Substitutions in a nanobody directed against a Roseibium group 1 truncated hemoglobin

Target, group 1 truncated hemoglobin from Roseibium: MTGSKQTLYEKYGGFPGVRQVVTEFYERALDNDVVGHFFEDVNMARLIDHQTKMIAGLLGGPVEVSDARLAMAHAHLEVGHHHFDEIALILNETLTDAGFEKQDRVKAIAAVEARRSVIVRRSKAA

Starting nanobody (VHH): QWQLVESGGGLVQAGGSLRLSCTASGFTFSRYGMGWYRQTAGNEREWVAFISKKGYTMYADSVKGRFTISRDNAKNTVYLQMNSLKPEDTAVYYCAAKIYPPSGGGGRAYNYWGQGTPVTVSS

This is the structural model for those sequences.
Amino acid sequence: MTGSKQTLYEKYGGFPGVRQVVTEFYERALDNDVVGHFFEDVNMARLIDHQTKMIAGLLGGPVEVSDARLAMAHAHLEVGHHHFDEIALILNETLTDAGFEKQDRVKAIAAVEARRSVIVRRSKAA
Amino acid sequence: QWQLVESGGGLVQAGGSLRLSCTASGFTFSRYGMGWYRQTAGNEREWVAFISKKGYTMYADSVKGRFTISRDNAKNTVYLQMNSLKPEDTAVYYCAAKIYPPSGGGGRAYNYWGQGTPVTVSS
């Protein structure tokens, strides 16, 4: 069978679908005791727009994802591995509630995990 | 017994405004984020707006710049100010308390719903 393979971005509703997921993610994250403090004093409308584009790109959408921009956006934050772990858990719960199939959630979380070393404070940081 | 009671719906002309209220009882209102949703016949409920415990707000693209969610913890009430209304805003509007179980507990997030208040926007 010669069908083209759709991206996760296309499968789950394109940009509007990704924006819904990102919005629901932050509903959980703002109330989360482990990571909620990172979002104090943040322009949430701007953050949601930026994260929607980033996630869309990670899911195969028409958006470039720049590791340099990710590193710069997080350079002033003290993100540890346990914070990243909590973010990944929240994202998996959000994707589950959004109706993502398990195989697709695994792929989405793996794409986010691939950016762990860019986001978590590492030995190069001051 | 938890209760959420919406009010303020009705018939309004396009371009007009309405203010919805949702009054909570039976739980500690200030400990929960609150949302507004809407539903048209034959469709699933559509998210409209969210306000966190700390007052941070988020909006669906279709209502940004026209709708404002707010809360008054002293009155156990969440509001939705709807301006520049369009016929496509016609729906039954529901408020919800957003329940996020403790991490690691195996429970899922869910909404505790009100009964809804109908809004009709005529052209």

The site centred on a target helix bearing Arg19, Thr23, Tyr26, Glu27, Arg28, Leu30 and Asp31. In the starting nanobody, CDR2 lay across Glu27, Leu30 and Asp31, CDR3 met Glu27 and Arg28, and the framework reached Arg19, Thr23, Glu27 and Asp49. All structures and binding changes were computed from modelled interfaces rather than measured. Residues are numbered sequentially along each chain, not by an antibody scheme. Every substitution was in the nanobody, and each mutant was compared with its parent, the best design up to that point.

1. According to the model, Phe50 to Arg together with Ser52 to Tyr likely diminished binding. In the parent, these CDR2 residues rested against target Glu27 and Leu30, respectively. The mutant could not be placed reliably on the target, so its contacts were unknown and neither substitution could be blamed alone. Both were discarded.

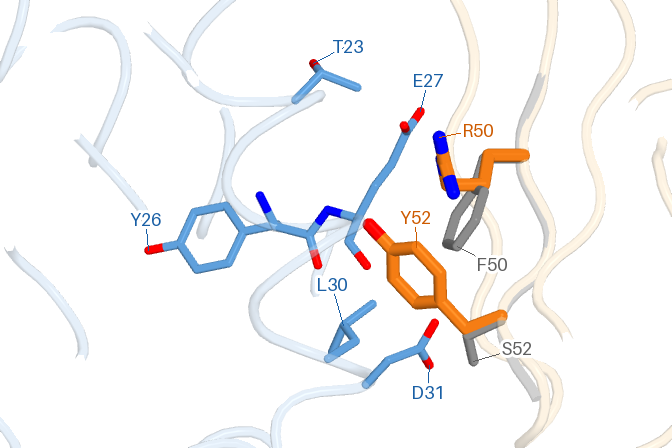
Phe50 to Arg and Ser52 to Tyr, overlaid on the parent's pose, with old side chains in gray, new ones in orange, and target Thr23, Tyr26, Glu27, Leu30 and Asp31 in blue. Dashes in these pictures mark polar contacts in a single prediction; some don't hold up in repeat predictions, and the text doesn't count them.

2. With Lys98 to Tyr, the nanobody was expected to bind far less tightly. Lys98, in CDR3, had formed a salt bridge with target Glu27, which a neutral aromatic ring cannot reproduce. That loss was a plausible cause, although no dependable complex was obtained. Lys98 was kept.

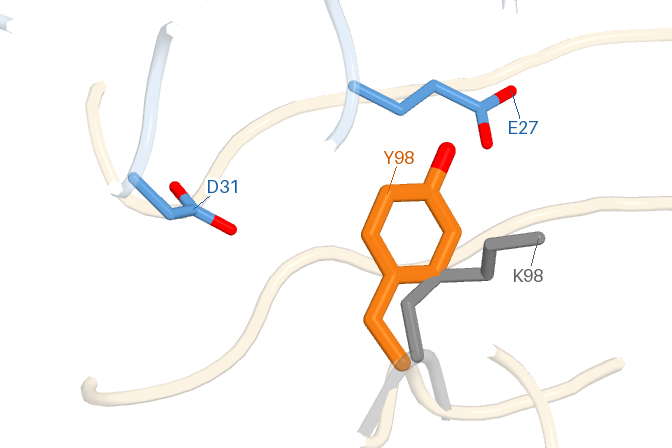
Lys98 to Tyr, overlaid on the parent's pose, beside target Glu27 and Asp31.

3. Once Tyr56 was changed to Lys, the nanobody's hold on the target was predicted to tighten. The CDR2 tyrosine had touched only target Leu30. Lysine kept that contact, reached Met44 and hydrogen-bonded to the loop backbone at Glu40 and Val42, suggesting that a flexible aliphatic chain fitted here better than a ring. In CDR3, Ser103 also gained contact with target Leu89, and the Gly104 backbone bonded to target Glu93. This mutant became the parent.

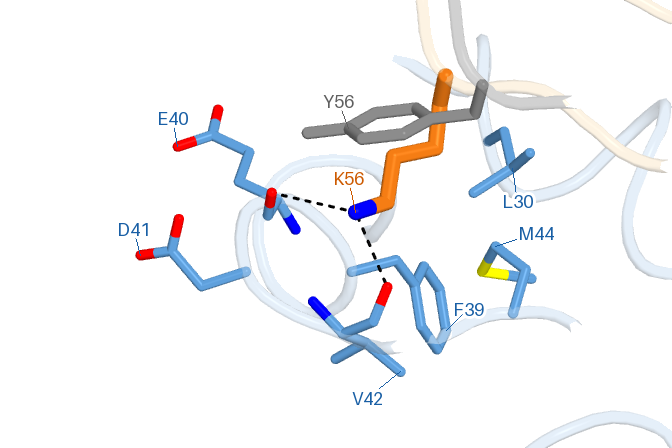
Tyr56 to Lys, with target Leu30, Phe39 to Val42, and Met44.

4. Lys98 to Arg led to a large loss of predicted affinity. Arginine preserved the positive charge that had paired with target Glu27, yet the mutant's binding geometry could not be established. Charge alone therefore seemed insufficient, perhaps because the broader guanidinium group did not fit. The parent was retained.

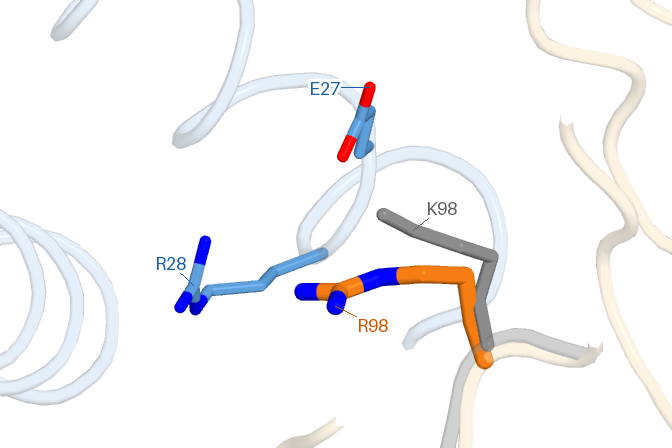
Lys98 to Arg, overlaid on the parent's pose, beside target Glu27 and Arg28.

5. The Lys54 to Arg mutant was predicted to bind more avidly than the parent. Lys54, in CDR2, had only grazed target Asp31, whereas arginine formed a salt bridge with Asp33 and a hydrogen bond to the Leu30 backbone. Its longer reach and additional hydrogen-bond donors probably allowed this. Although nanobody Ser103 lost its packing against target Leu89, Arg54 was carried forward.

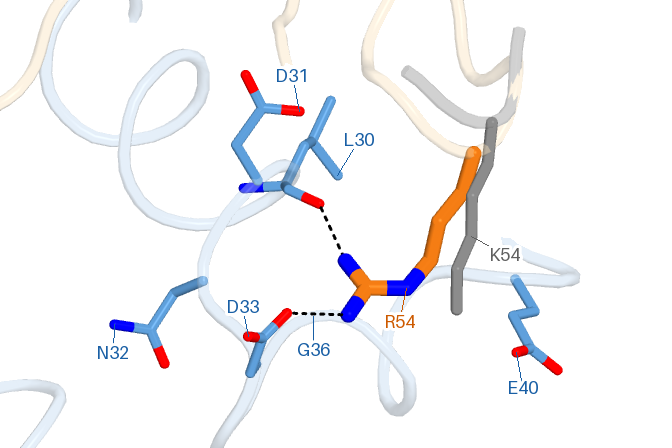
Lys54 to Arg, with target Leu30 to Asp33, Gly36 and Glu40.

6. The model indicated that Ile99 to Val likely had no appreciable effect on binding. Neither side chain at this CDR3 position made a persistent target contact, which may explain why removing a methyl group mattered little. Ile99 stayed.

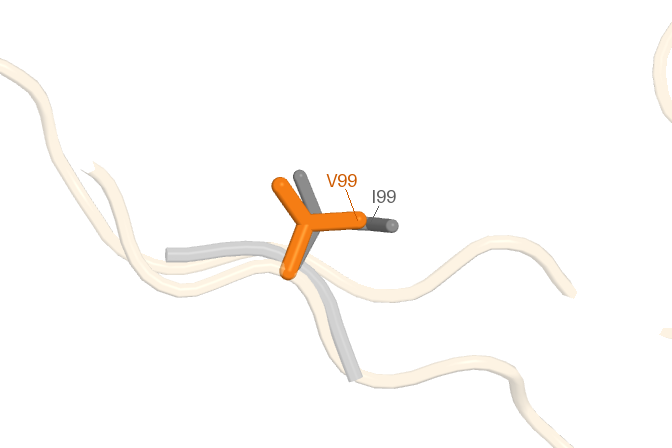
Ile99 to Val, with no target residue near enough to be drawn.

7. With Arg54 to Asn, much weaker binding was expected. The short, neutral amide merely brushed target Asp31, giving up the Asp33 salt bridge and the bond to the Leu30 backbone. It apparently lacked the reach and charge suited to this acidic patch, and Arg54 was retained.

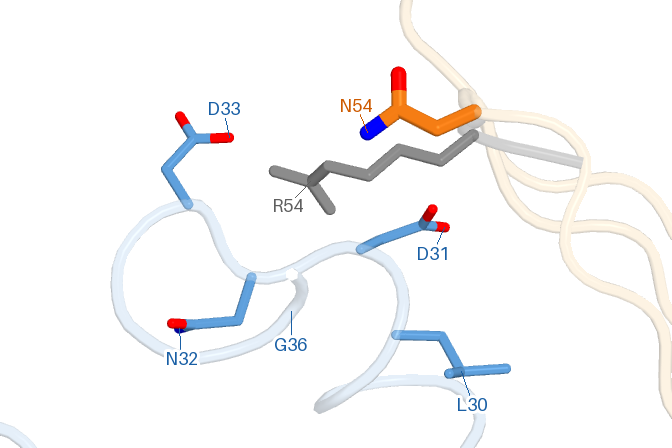
Arg54 to Asn, with target Leu30 to Asp33 and Gly36.

8. When Lys56 was changed to Arg, the modelled hold on the target loosened sharply. Arginine lay against target Leu30 and Glu40 and bonded to the Phe39 backbone, but lost Met44 and the backbone bonds to Glu40 and Val42. Hydrogen bonds from nanobody Gly33 and Lys53 to target Asp31, and from Arg54 to target Leu30, also disappeared. The larger group may thus have unsettled its neighbours. Lys56 was kept.

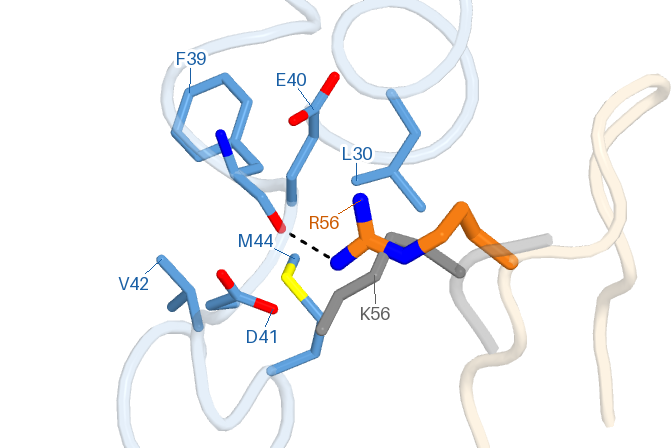
Lys56 to Arg, with target Leu30, Phe39 to Val42, and Met44.

9. Reverting Lys56 to Tyr produced a large drop in predicted affinity. Tyrosine again touched only target Leu30, leaving Met44 and the loop backbone. The salt bridge from nanobody Arg54 to target Asp33 was also lost, as was a backbone bond from nanobody Ala109 to target Asp97, suggesting that position 56 influenced contacts beyond its own. The parent was unchanged.

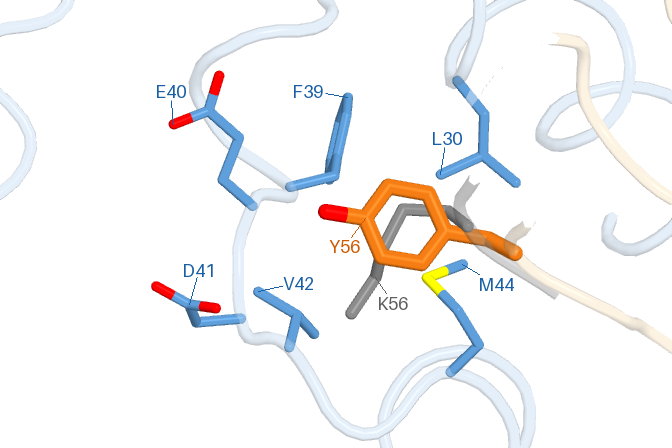
Lys56 to Tyr, with target Leu30, Phe39 to Val42, and Met44.

10. The Lys56 to Ile mutant was predicted to bind about as well as the parent. Isoleucine made none of lysine's hydrogen bonds but nestled against target Leu30, Phe39, Glu40 and Met44. Lysine and isoleucine both reached Met44, unlike tyrosine and arginine, so aliphatic packing there appeared more important than charge. Lys56 remained in the parent.

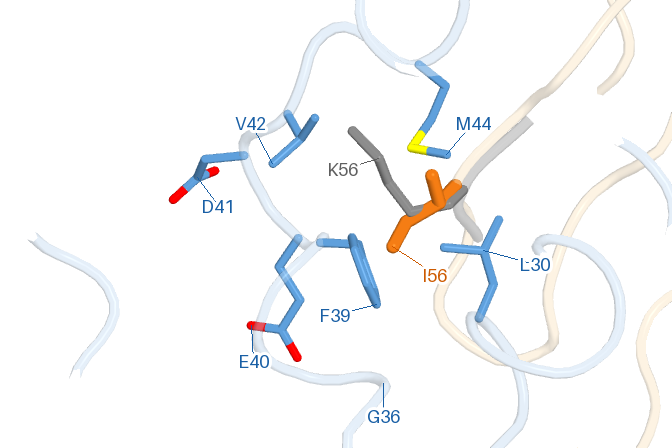
Lys56 to Ile, with target Leu30, Gly36, Phe39 to Val42, and Met44.

11. By the model's estimate, Ser52 to Asn likely diminished binding greatly. Asparagine kept serine's contact with target Leu30 and added a hydrogen bond to its backbone, while framework Lys64 gained contact with target Ala45. However, the nanobody Gly33 backbone lost its bond to target Asp31. Crowding was possible, but the contacts did not readily explain so large a penalty. Ser52 was kept.

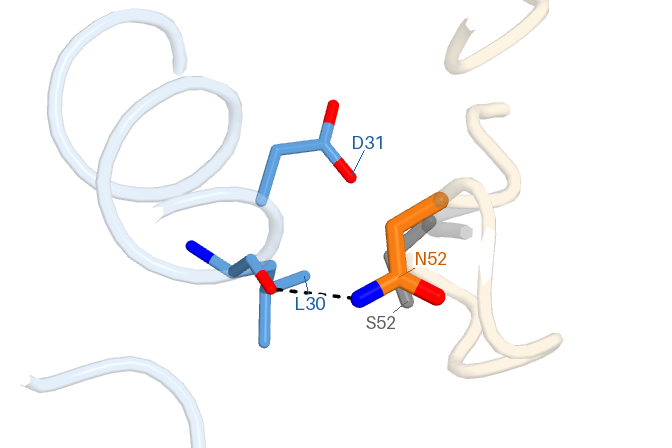
Ser52 to Asn, with target Leu30 and Asp31.

12. With Arg54 to Tyr, the nanobody was expected to bind less tightly. Tyrosine replaced the salt bridge to target Asp33 with a hydrogen bond and lost the bond to the Leu30 backbone. Still reaching Asp33 may have made it less costly than asparagine. Arg54 stayed.

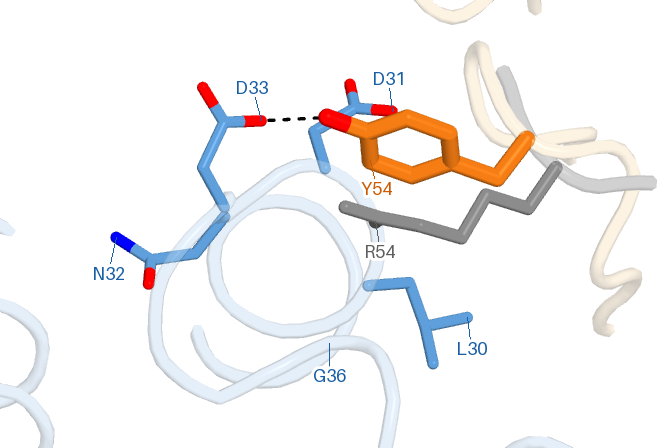
Arg54 to Tyr, with target Leu30 to Asp33 and Gly36.

13. With both Arg31 to Ser and Ser103 to Arg present, the nanobody's grip was predicted to tighten. Position 31, in CDR1, made no lasting target contact before or after. Ser103 had only skimmed target Glu86 and Leu89, on another helix, whereas arginine formed salt bridges with Glu86 and Glu93 and lay along Leu89 and Glu93. These contacts offered a plausible explanation, but neither substitution was tested alone. Both were carried forward.

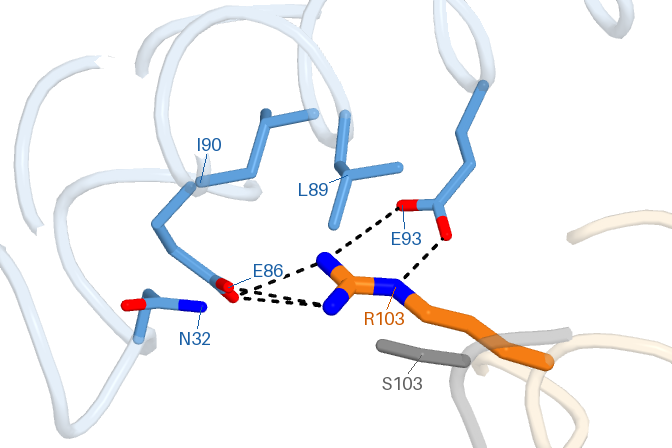
Ser103 to Arg, with target Asn32, Glu86, Leu89, Ile90 and Glu93.

14. Arg103 to Leu resulted in a loss of predicted affinity. Leucine sat against target Glu86, Leu89, Ile90 and Glu93 but could not form the salt bridges. This acidic surface seemed to reward charge pairing over packing alone, and Arg103 was retained.

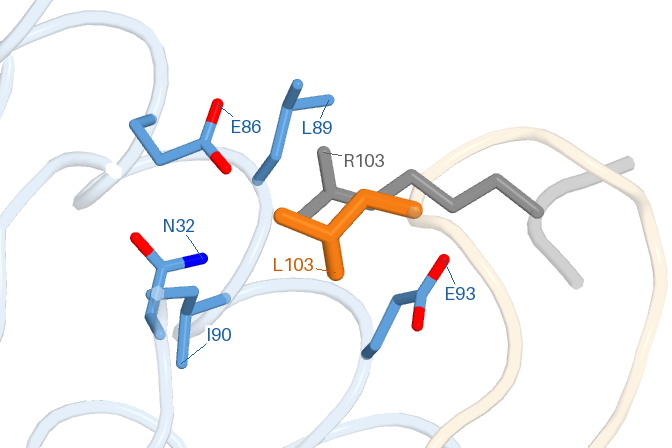
Arg103 to Leu, with target Asn32, Glu86, Leu89, Ile90 and Glu93.

15. The mutant combining Lys56 to Tyr with Tyr100 to Asn was predicted to bind far less avidly than the parent. Tyr56 touched target Leu30 and Glu40 but lost Met44 and the backbone bonds to Phe39, Glu40 and Val42. In CDR3, Tyr100 had leaned on target Arg28, while asparagine scarcely reached Glu27 or Arg28. Nanobody Gly33 also lost its bond to target Asp31, and Lys53 its salt bridge with target Asp33. Because Tyr56 alone had been very costly in mutant 9, the effect of Asn100 remained unclear. Neither substitution was kept.

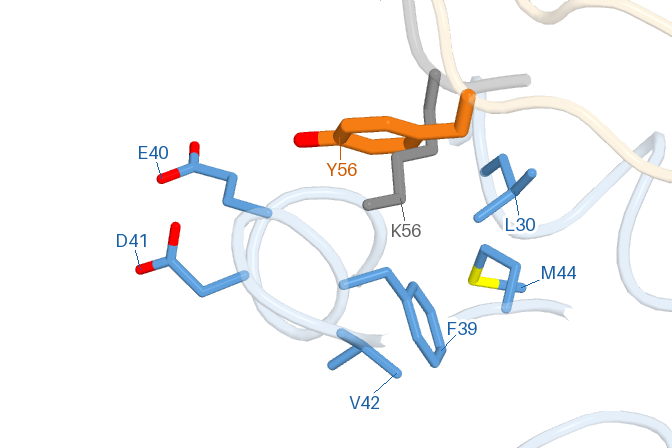
Lys56 to Tyr in the double mutant, with target Leu30, Phe39 to Val42, and Met44.

The best design was mutant 13, which carried Arg31 to Ser, Lys54 to Arg, Tyr56 to Lys and Ser103 to Arg. Its interface was modelled with confidence, and its predicted binding was far better than that of the starting nanobody.

Final nanobody: QWQLVESGGGLVQAGGSLRLSCTASGFTFSSYGMGWYRQTAGNEREWVAFISKRGKTMYADSVKGRFTISRDNAKNTVYLQMNSLKPEDTAVYYCAAKIYPPRGGGGRAYNYWGQGTPVTVSS

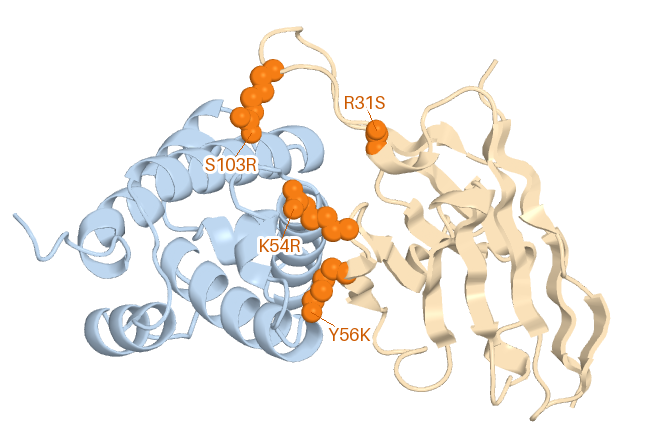
The final complex, with the target in pale blue, the nanobody in pale orange, and side chains that differ from the start as orange spheres.

Overall, the predictions favored a binder that packed around target Leu30 and Met44 and met the surrounding acidic residues with long, positive side chains: Lys98 for target Glu27, Arg54 for Asp33, and Arg103 for Glu86 and Glu93. Nanobody position 56 was best served by lysine or isoleucine, which both reached Met44, and position 52 by the small serine. Nanobody Trp47, Phe50, Lys53, Met58, Asp61 and Tyr100 also lined the interface, although none was varied alone.

The predictions disfavored tyrosine or arginine at 56 and 98, asparagine at 52, and the neutral replacements tried at 54 and 103. Lysine and arginine were not interchangeable: the model preferred arginine at 54 but lysine at 56 and 98, suggesting that this target requires the right shape and reach as well as the right charge.